# Side-chain replacements in a minibinder against a Sel1 repeat protein

The target is a Sel1 repeat family protein from a Methylococcales bacterium.

Target sequence: MNSIESAQQYLTVAETGDVQAQFTLALMYANGHGGLVKDYIFAHKWATMAAMNGNAEAAMLVELLIPQMTHQAIEESRKMIRNCKSNKL

Starting binder: NKRQKKIIKKFMKLARKKLRKLLSMIKKGRKKGKKPSEYEVKELLNQLIDMIEFLGDIAKEESQ

A model of the two together, with the target as the first chain:
Amino acid sequence: MNSIESAQQYLTVAETGDVQAQFTLALMYANGHGGLVKDYIFAHKWATMAAMNGNAEAAMLVELLIPQMTHQAIEESRKMIRNCKSNKL
Amino acid sequence: NKRQKKIIKKFMKLARKKLRKLLSMIKKGRKKGKKPSEYEVKELLNQLIDMIEFLGDIAKEESQ
């Protein structure tokens, strides 16, 4: 079993608003899987978007990420989220 | 801290629910003579692995 899932397929689907893809991508960023570099800023962004769409697991992931992040990292993530809401993607 | 520990416990409880769902899907498929979708099983399993790995990473940082 050497199933390295490419983050690319999840990125495309998450951009359309798919909640499960958003949560999966958040976890992949949190761990640095699927060819991604570990990045809590993007993990927080995608987890927050999934949580806003009703994913309780993602809401808990957001709560677990925050203590691991600086205020600057959280603000950078929030800036990305505002841009996505404005575009309604 | 106490708030983070509570959230970790809830997150693990959700991982347990996902595992039970996976096992139920396999058992239900065997009874009906249908196998569950391989994509659904793989996706659920991968999410479980990623959830556990993340919890392990933050537990290591807390033990420093």

All structures and binding outcomes described here are computed predictions, and none has been checked by experiment.

## 1. M51Q and F54Q

On the binder's second helix, Met51 rests against target Phe23 and Leu27, while Phe54 sits among target Ala30, Tyr40, Leu61, Leu64 and Leu65. If the binder undergoes M51Q and F54Q, the complex is predicted to form far less readily. No reliable pose emerges, probably because polar amides suit this hydrophobic surface poorly. The starting design remains the reference, the best so far.

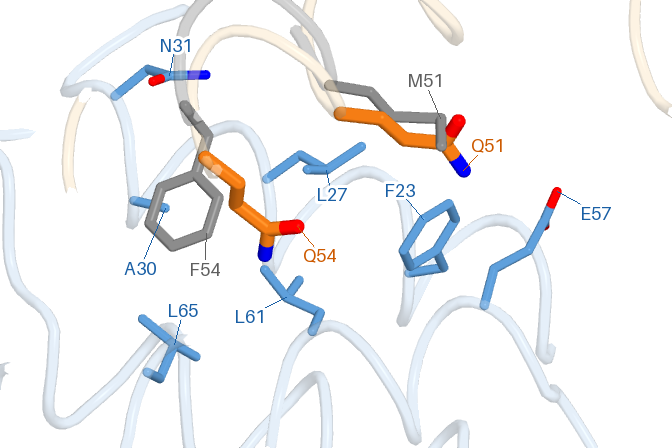
M51Q and F54Q superposed on the reference pose near target Phe23, Leu27 and Leu61, with old side chains gray, new ones orange and target residues blue. These views use one predicted model apiece and draw its polar contacts as dashes; a bond that most other predictions lack is treated as absent in the text.

## 2. I7K

Ile7, on the binder's first helix, lies against target Met60, Glu63 and Leu64. All told, the I7K mutant is expected to bind far more weakly. It cannot be placed with confidence, suggesting that a charge beside Met60 and Leu64 costs more than pairing with Glu63 could repay.

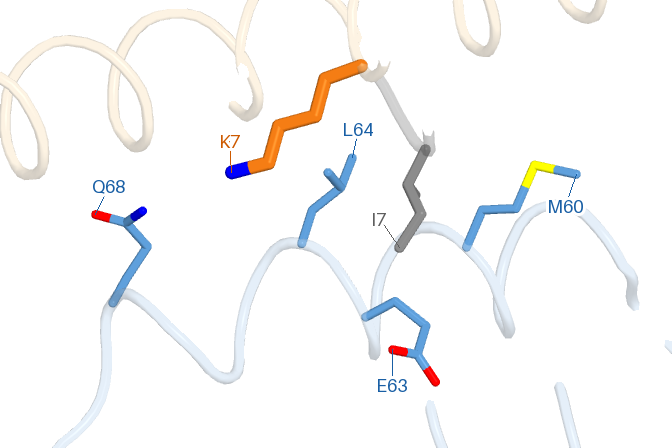
I7K superposed on the reference pose near target Met60, Glu63 and Leu64.

## 3. N46Q

Asn46, on the binder's second helix, only grazes target Glu5. Once N46Q is made, the binder is predicted to grip more tightly than the reference. Gln46 reaches target Thr24 and Met28, plausibly thanks to its extra methylene. Binder Gln47 also gains packing against target Thr24 and Leu27, and binder Asp50 adds a hydrogen bond to target Asn31. This mutant becomes the reference.

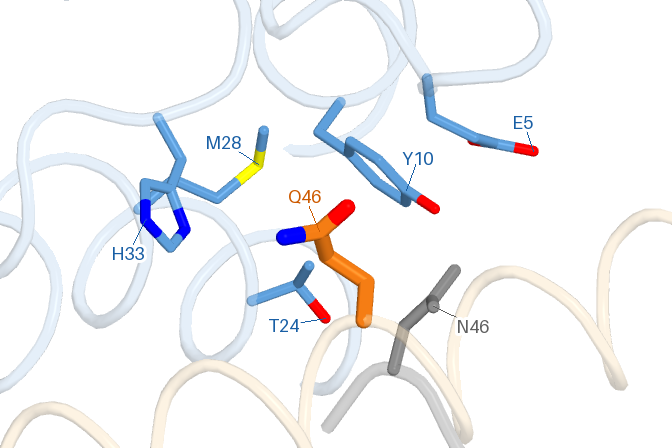
N46Q with target Glu5, Thr24 and Met28.

## 4. I7K and I58Q

Binder Ile7 touches target Glu63 and Leu64, and Ile58, on the binder's second helix, meets target Leu64 and Gln68. Predicted affinity for the I7K and I58Q mutant drops sharply, and no dependable pose is found. The lysine, already damaging alone, may be explanation enough.

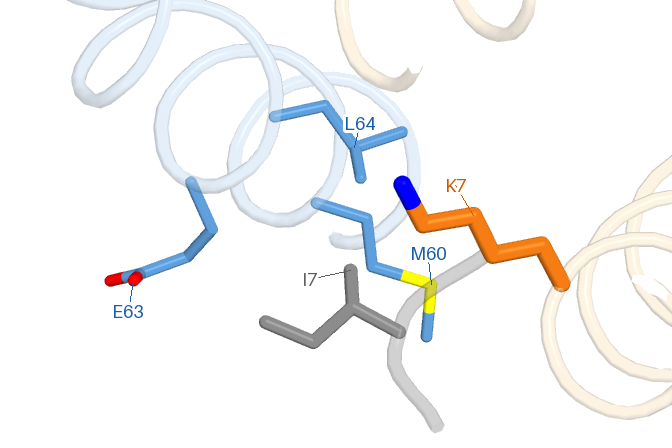
I7K overlaid on the reference pose beside target Met60, Glu63 and Leu64.

## 5. L14M and F54Y

Leu14, on the binder's first helix, contacts target Glu57 and Met60, while binder Phe54 occupies the pocket around target Leu61. With L14M and F54Y, the complex is expected to form much less readily, and its geometry is uncertain. The pocket may not accommodate a hydroxyl, though the methionine could also contribute.

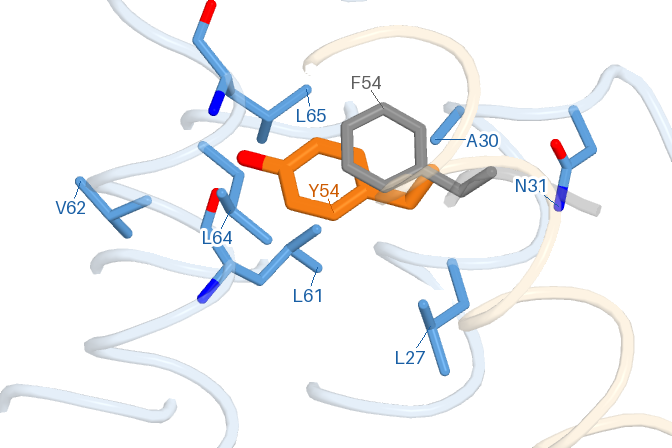
F54Y superposed on the reference pose near target Ala30, Leu61 and Leu65.

## 6. Q4V and L14H

On the binder's first helix, Gln4 brushes target Leu64 and Gln68, and Leu14 leans on target Glu57 and Met60. Overall, the Q4V and L14H mutant is predicted to bind more strongly. His14 keeps both contacts and adds a hydrogen bond to Glu57, whereas Val4 only skims target Leu64 and Pro67. The bond may help, but neither replacement is tested alone. Both pass into the reference.

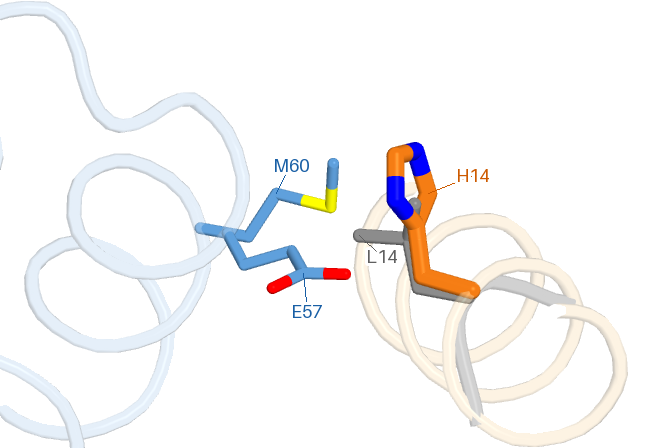
L14H with target Glu57 and Met60.

## 7. E43W

Glu43, on the binder's second helix, lies against target Tyr10 and Gln20, near the like charge of target Asp18. Once E43W is made, the modelled grip is about as tight as before. Trp43 touches the same two residues, so neither added bulk nor removal of the charge appears to bring a net benefit. The reference keeps Glu43.

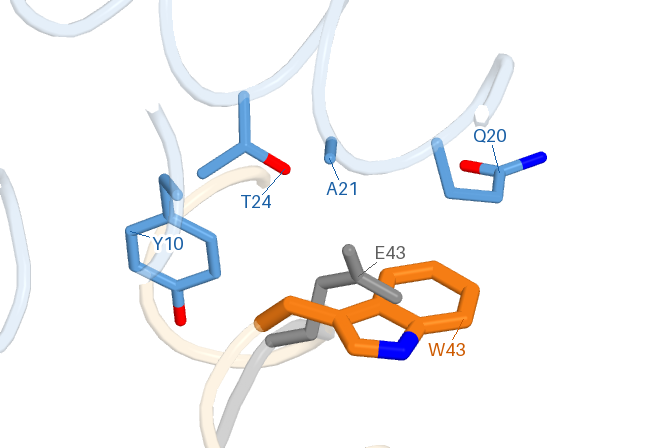
E43W with target Tyr10 and Gln20.

## 8. R3N and H14N

On the binder's first helix, Arg3 forms a salt bridge with target Glu63, while His14 hydrogen-bonds to target Glu57 and touches target Met60. Predicted affinity for the R3N and H14N mutant goes down. Asn3 has no lasting partner, and Asn14 retains only packing against Glu57. Binder Glu43 gains a hydrogen bond to target Thr24, but binder Asp50 loses one to target Asn31. Together, the losses probably outweigh the gain.

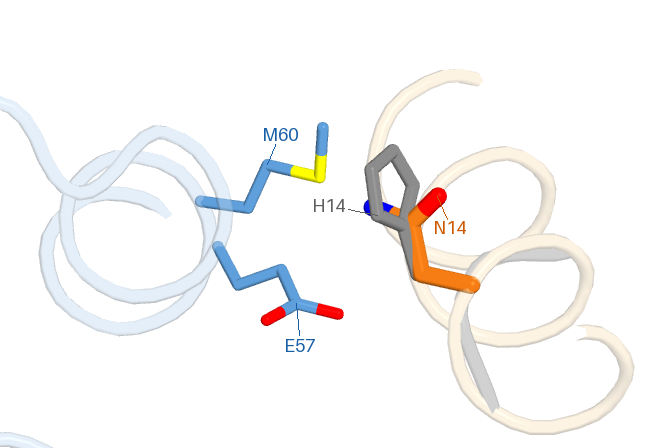
H14N with target Glu57 and Met60.

## 9. I7F and E43D

Binder Ile7 contacts target Met60, Glu63 and Leu64, and binder Glu43 contacts target Tyr10 and Gln20. If the binder undergoes I7F and E43D, the complex is predicted to form far less readily.

Phe7 keeps the same partners, while Asp43 leaves Gln20 and hydrogen-bonds to Tyr10. New contacts appear with target Ile4, Glu5 and Glu57, but binder Gln46 loses target Thr24 and Met28, and binder Asp50 loses a bond to target Asn31. The larger ring, the shorter acid or both may unsettle the second helix.

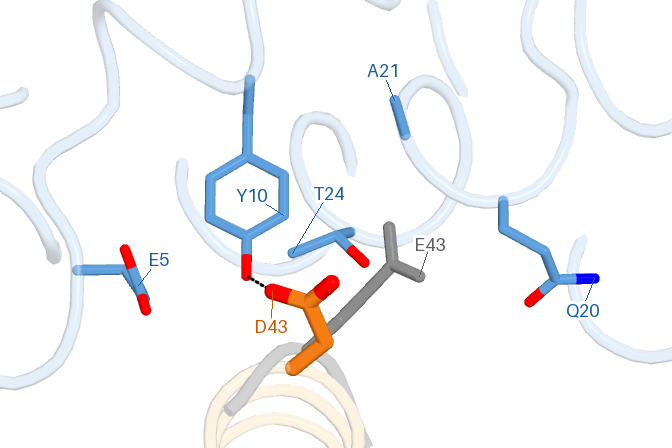
E43D with target Tyr10, Gln20 and Thr24.

## 10. E43L and F54H

Binder Glu43 adjoins target Tyr10 and Gln20, and binder Phe54 fills its leucine-lined pocket. All told, the E43L and F54H mutant is computed to bind much more weakly. The binder docks differently, with neither new residue in steady contact. A smaller, more polar ring at position 54 is a plausible cause, though its effect is not isolated.

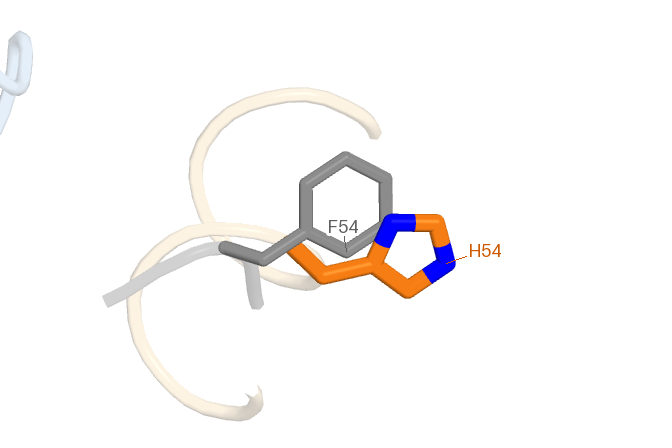
F54H with the two binders superposed and no target residue near enough to draw.

## 11. D50N and F54W

Asp50, on the binder's second helix, touches target Leu27 and hydrogen-bonds to target Asn31 and His33, one turn from Phe54 in its pocket. Once D50N and F54W are made, the binder is expected to grip far more loosely. No trustworthy pose results. Tryptophan may be too large, and the neutral amide may weaken the hydrogen bonds.

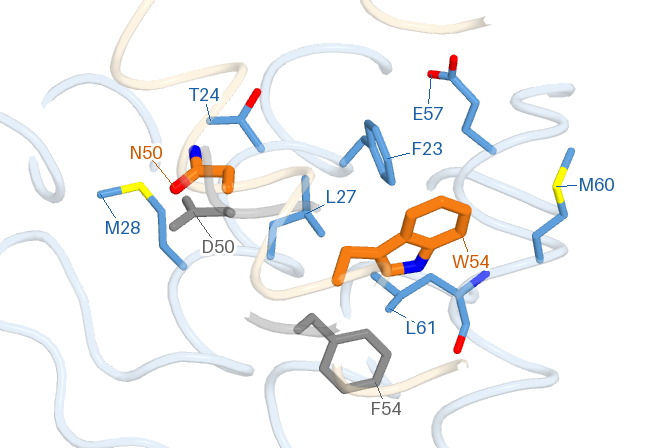
D50N and F54W superposed on the reference pose near target Phe23, Leu27 and Leu61.

## 12. Y39W

Tyr39, early in the binder's second helix, rests on target Gln9 and Tyr10. Predicted affinity for Y39W stays about the same. Trp39 keeps both partners, and binder Asp50 gains packing against target His33. Either aromatic ring seems adequate, and the reference retains tyrosine.

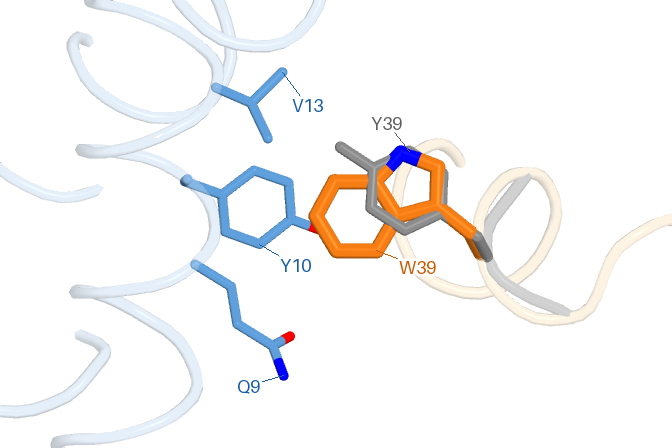
Y39W with target Gln9, Tyr10 and Val13.

## 13. I8T and L55I

Binder Ile8 and Leu55, on the first and second helices respectively, make only glancing contact with target Leu64. With I8T and L55I, the complex is predicted to form much less readily. The pose changes, and neither new residue holds the target. Direct contacts do not explain so large a loss; the original pair may support packing between the binder's helices.

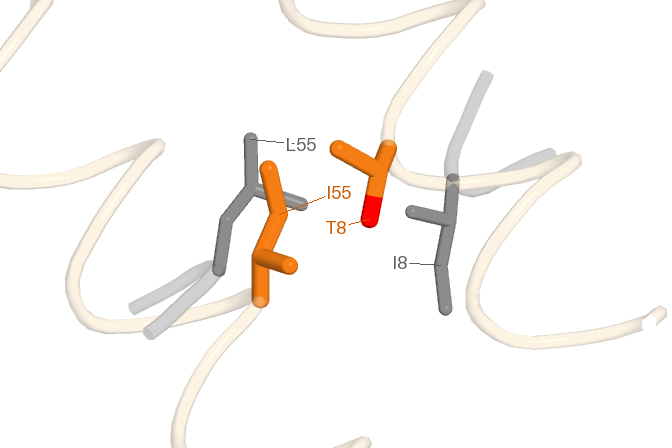
I8T and L55I with the binders superposed and no target residue within drawing range.

## 14. L44T and E61K

On the binder's second helix, Leu44 has no stable target contact, and Glu61 scarcely reaches target Gln68. Taken together, L44T and E61K are predicted to strengthen binding. Thr44 still has no partner, while Lys61 hydrogen-bonds to Gln68. Lysine's longer reach may help, although a contribution from Thr44 cannot be excluded. Both join the reference.

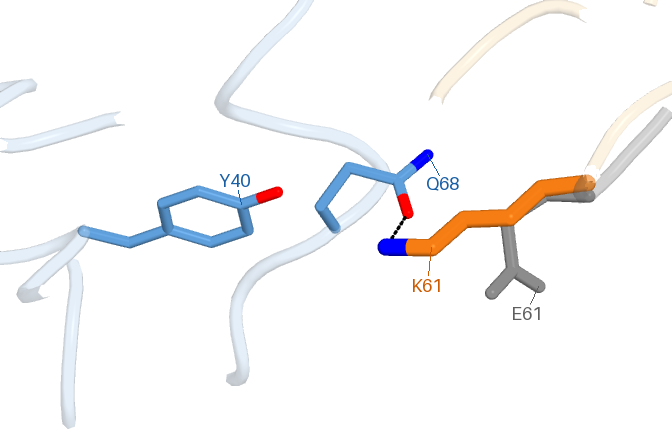
E61K with target Tyr40 and Gln68.

## 15. I7K and I8L

Binder Ile7 sits against target Met60, Glu63 and Leu64, and binder Ile8 brushes the same leucine. Once I7K and I8L are made, the modelled grip is far looser. In an altered pose, Lys7 has no steady partner and Leu8 grazes target Gln20. The charge at position 7 is again the likely problem.

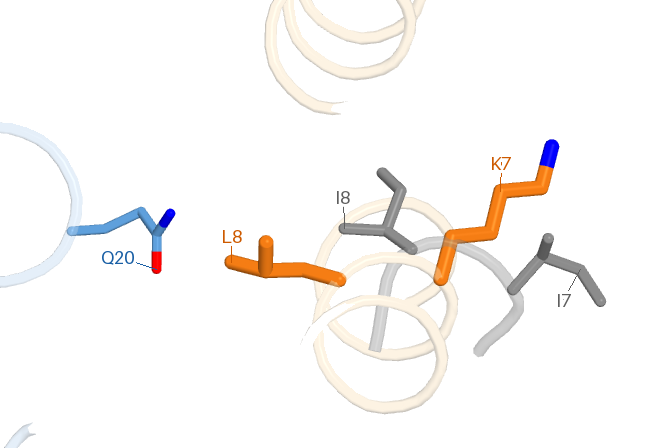
I7K and I8L with the binders superposed, beside target Gln20.

## 16. D50F

Binder Asp50 lies against target Leu27 and His33 and hydrogen-bonds to target Asn31 and His33. Predicted affinity for D50F goes down. Phe50 keeps the packing and the backbone bond to Asn31 and reaches target Met28, but loses the side-chain hydrogen bonds.

Elsewhere, binder Gln46 bonds to target Tyr10, and binder Asp57 pairs with target Lys38, whose like charge now lies near binder Lys61. Binder His14 loses its bond to target Glu57, and binder Tyr39 and Glu43 leave target Tyr10. Extra hydrophobic contact apparently cannot make up for the aspartate's polar network.

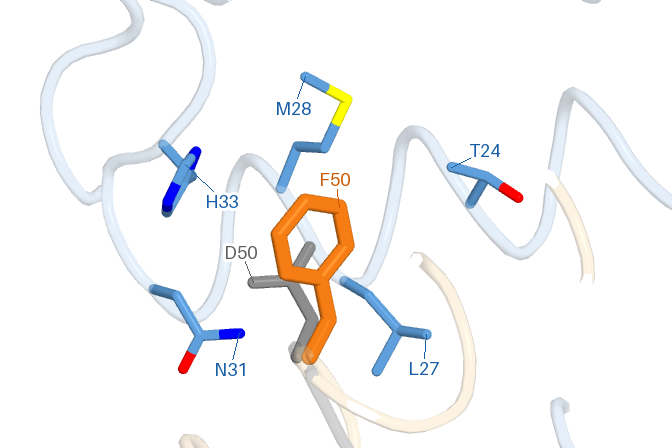
D50F with target Leu27, Met28, Asn31 and His33.

## The final design and the target's preferences

The best design is mutant 14, which carries Q4V, L14H, L44T, N46Q and E61K. Its interface is confidently modelled, and its predicted binding is far better than that of the starting design.

Final sequence: NKRVKKIIKKFMKHARKKLRKLLSMIKKGRKKGKKPSEYEVKETLQQLIDMIEFLGDIAKKESQ

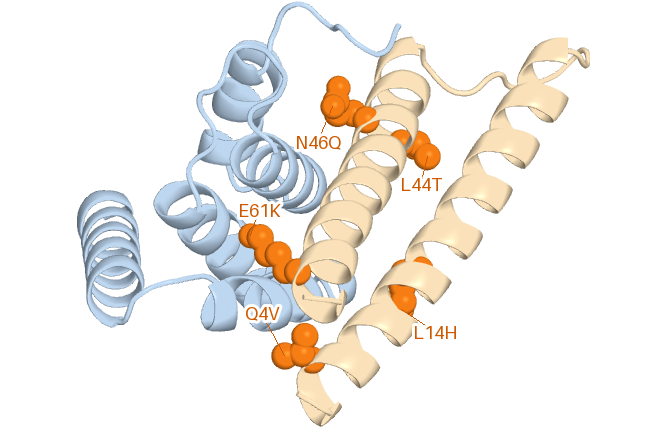
The final complex, with the target pale blue, the binder pale orange and the replaced side chains as orange spheres.

The predictions favor a hydrophobic core of binder Ile7, Phe11, Met51 and Phe54, covering target Phe23, Leu27, Met60, Leu61, Leu64 and Leu65. Beside it they favor polar side chains with enough reach: binder Gln46 and Gln47 around target Thr24, and binder Asp50 and Glu53 at target Asn31 and His33. At the rim, basic or hydrogen-bonding residues suit the target, with binder Arg3 facing target Glu63, binder His14 and Lys18 facing target Glu57, and binder Lys61 facing target Gln68. Binder positions 39 and 43 accept tryptophan without clear gain.

The predictions disfavor lysine at binder position 7 and phenylalanine at position 50. Every mutant lacking binder Phe54 also fares far worse, although each carries a second replacement. Changing binder Ile8 and Leu55 together is likewise disfavored, so slight contact with the target does not mean that a position is free to vary.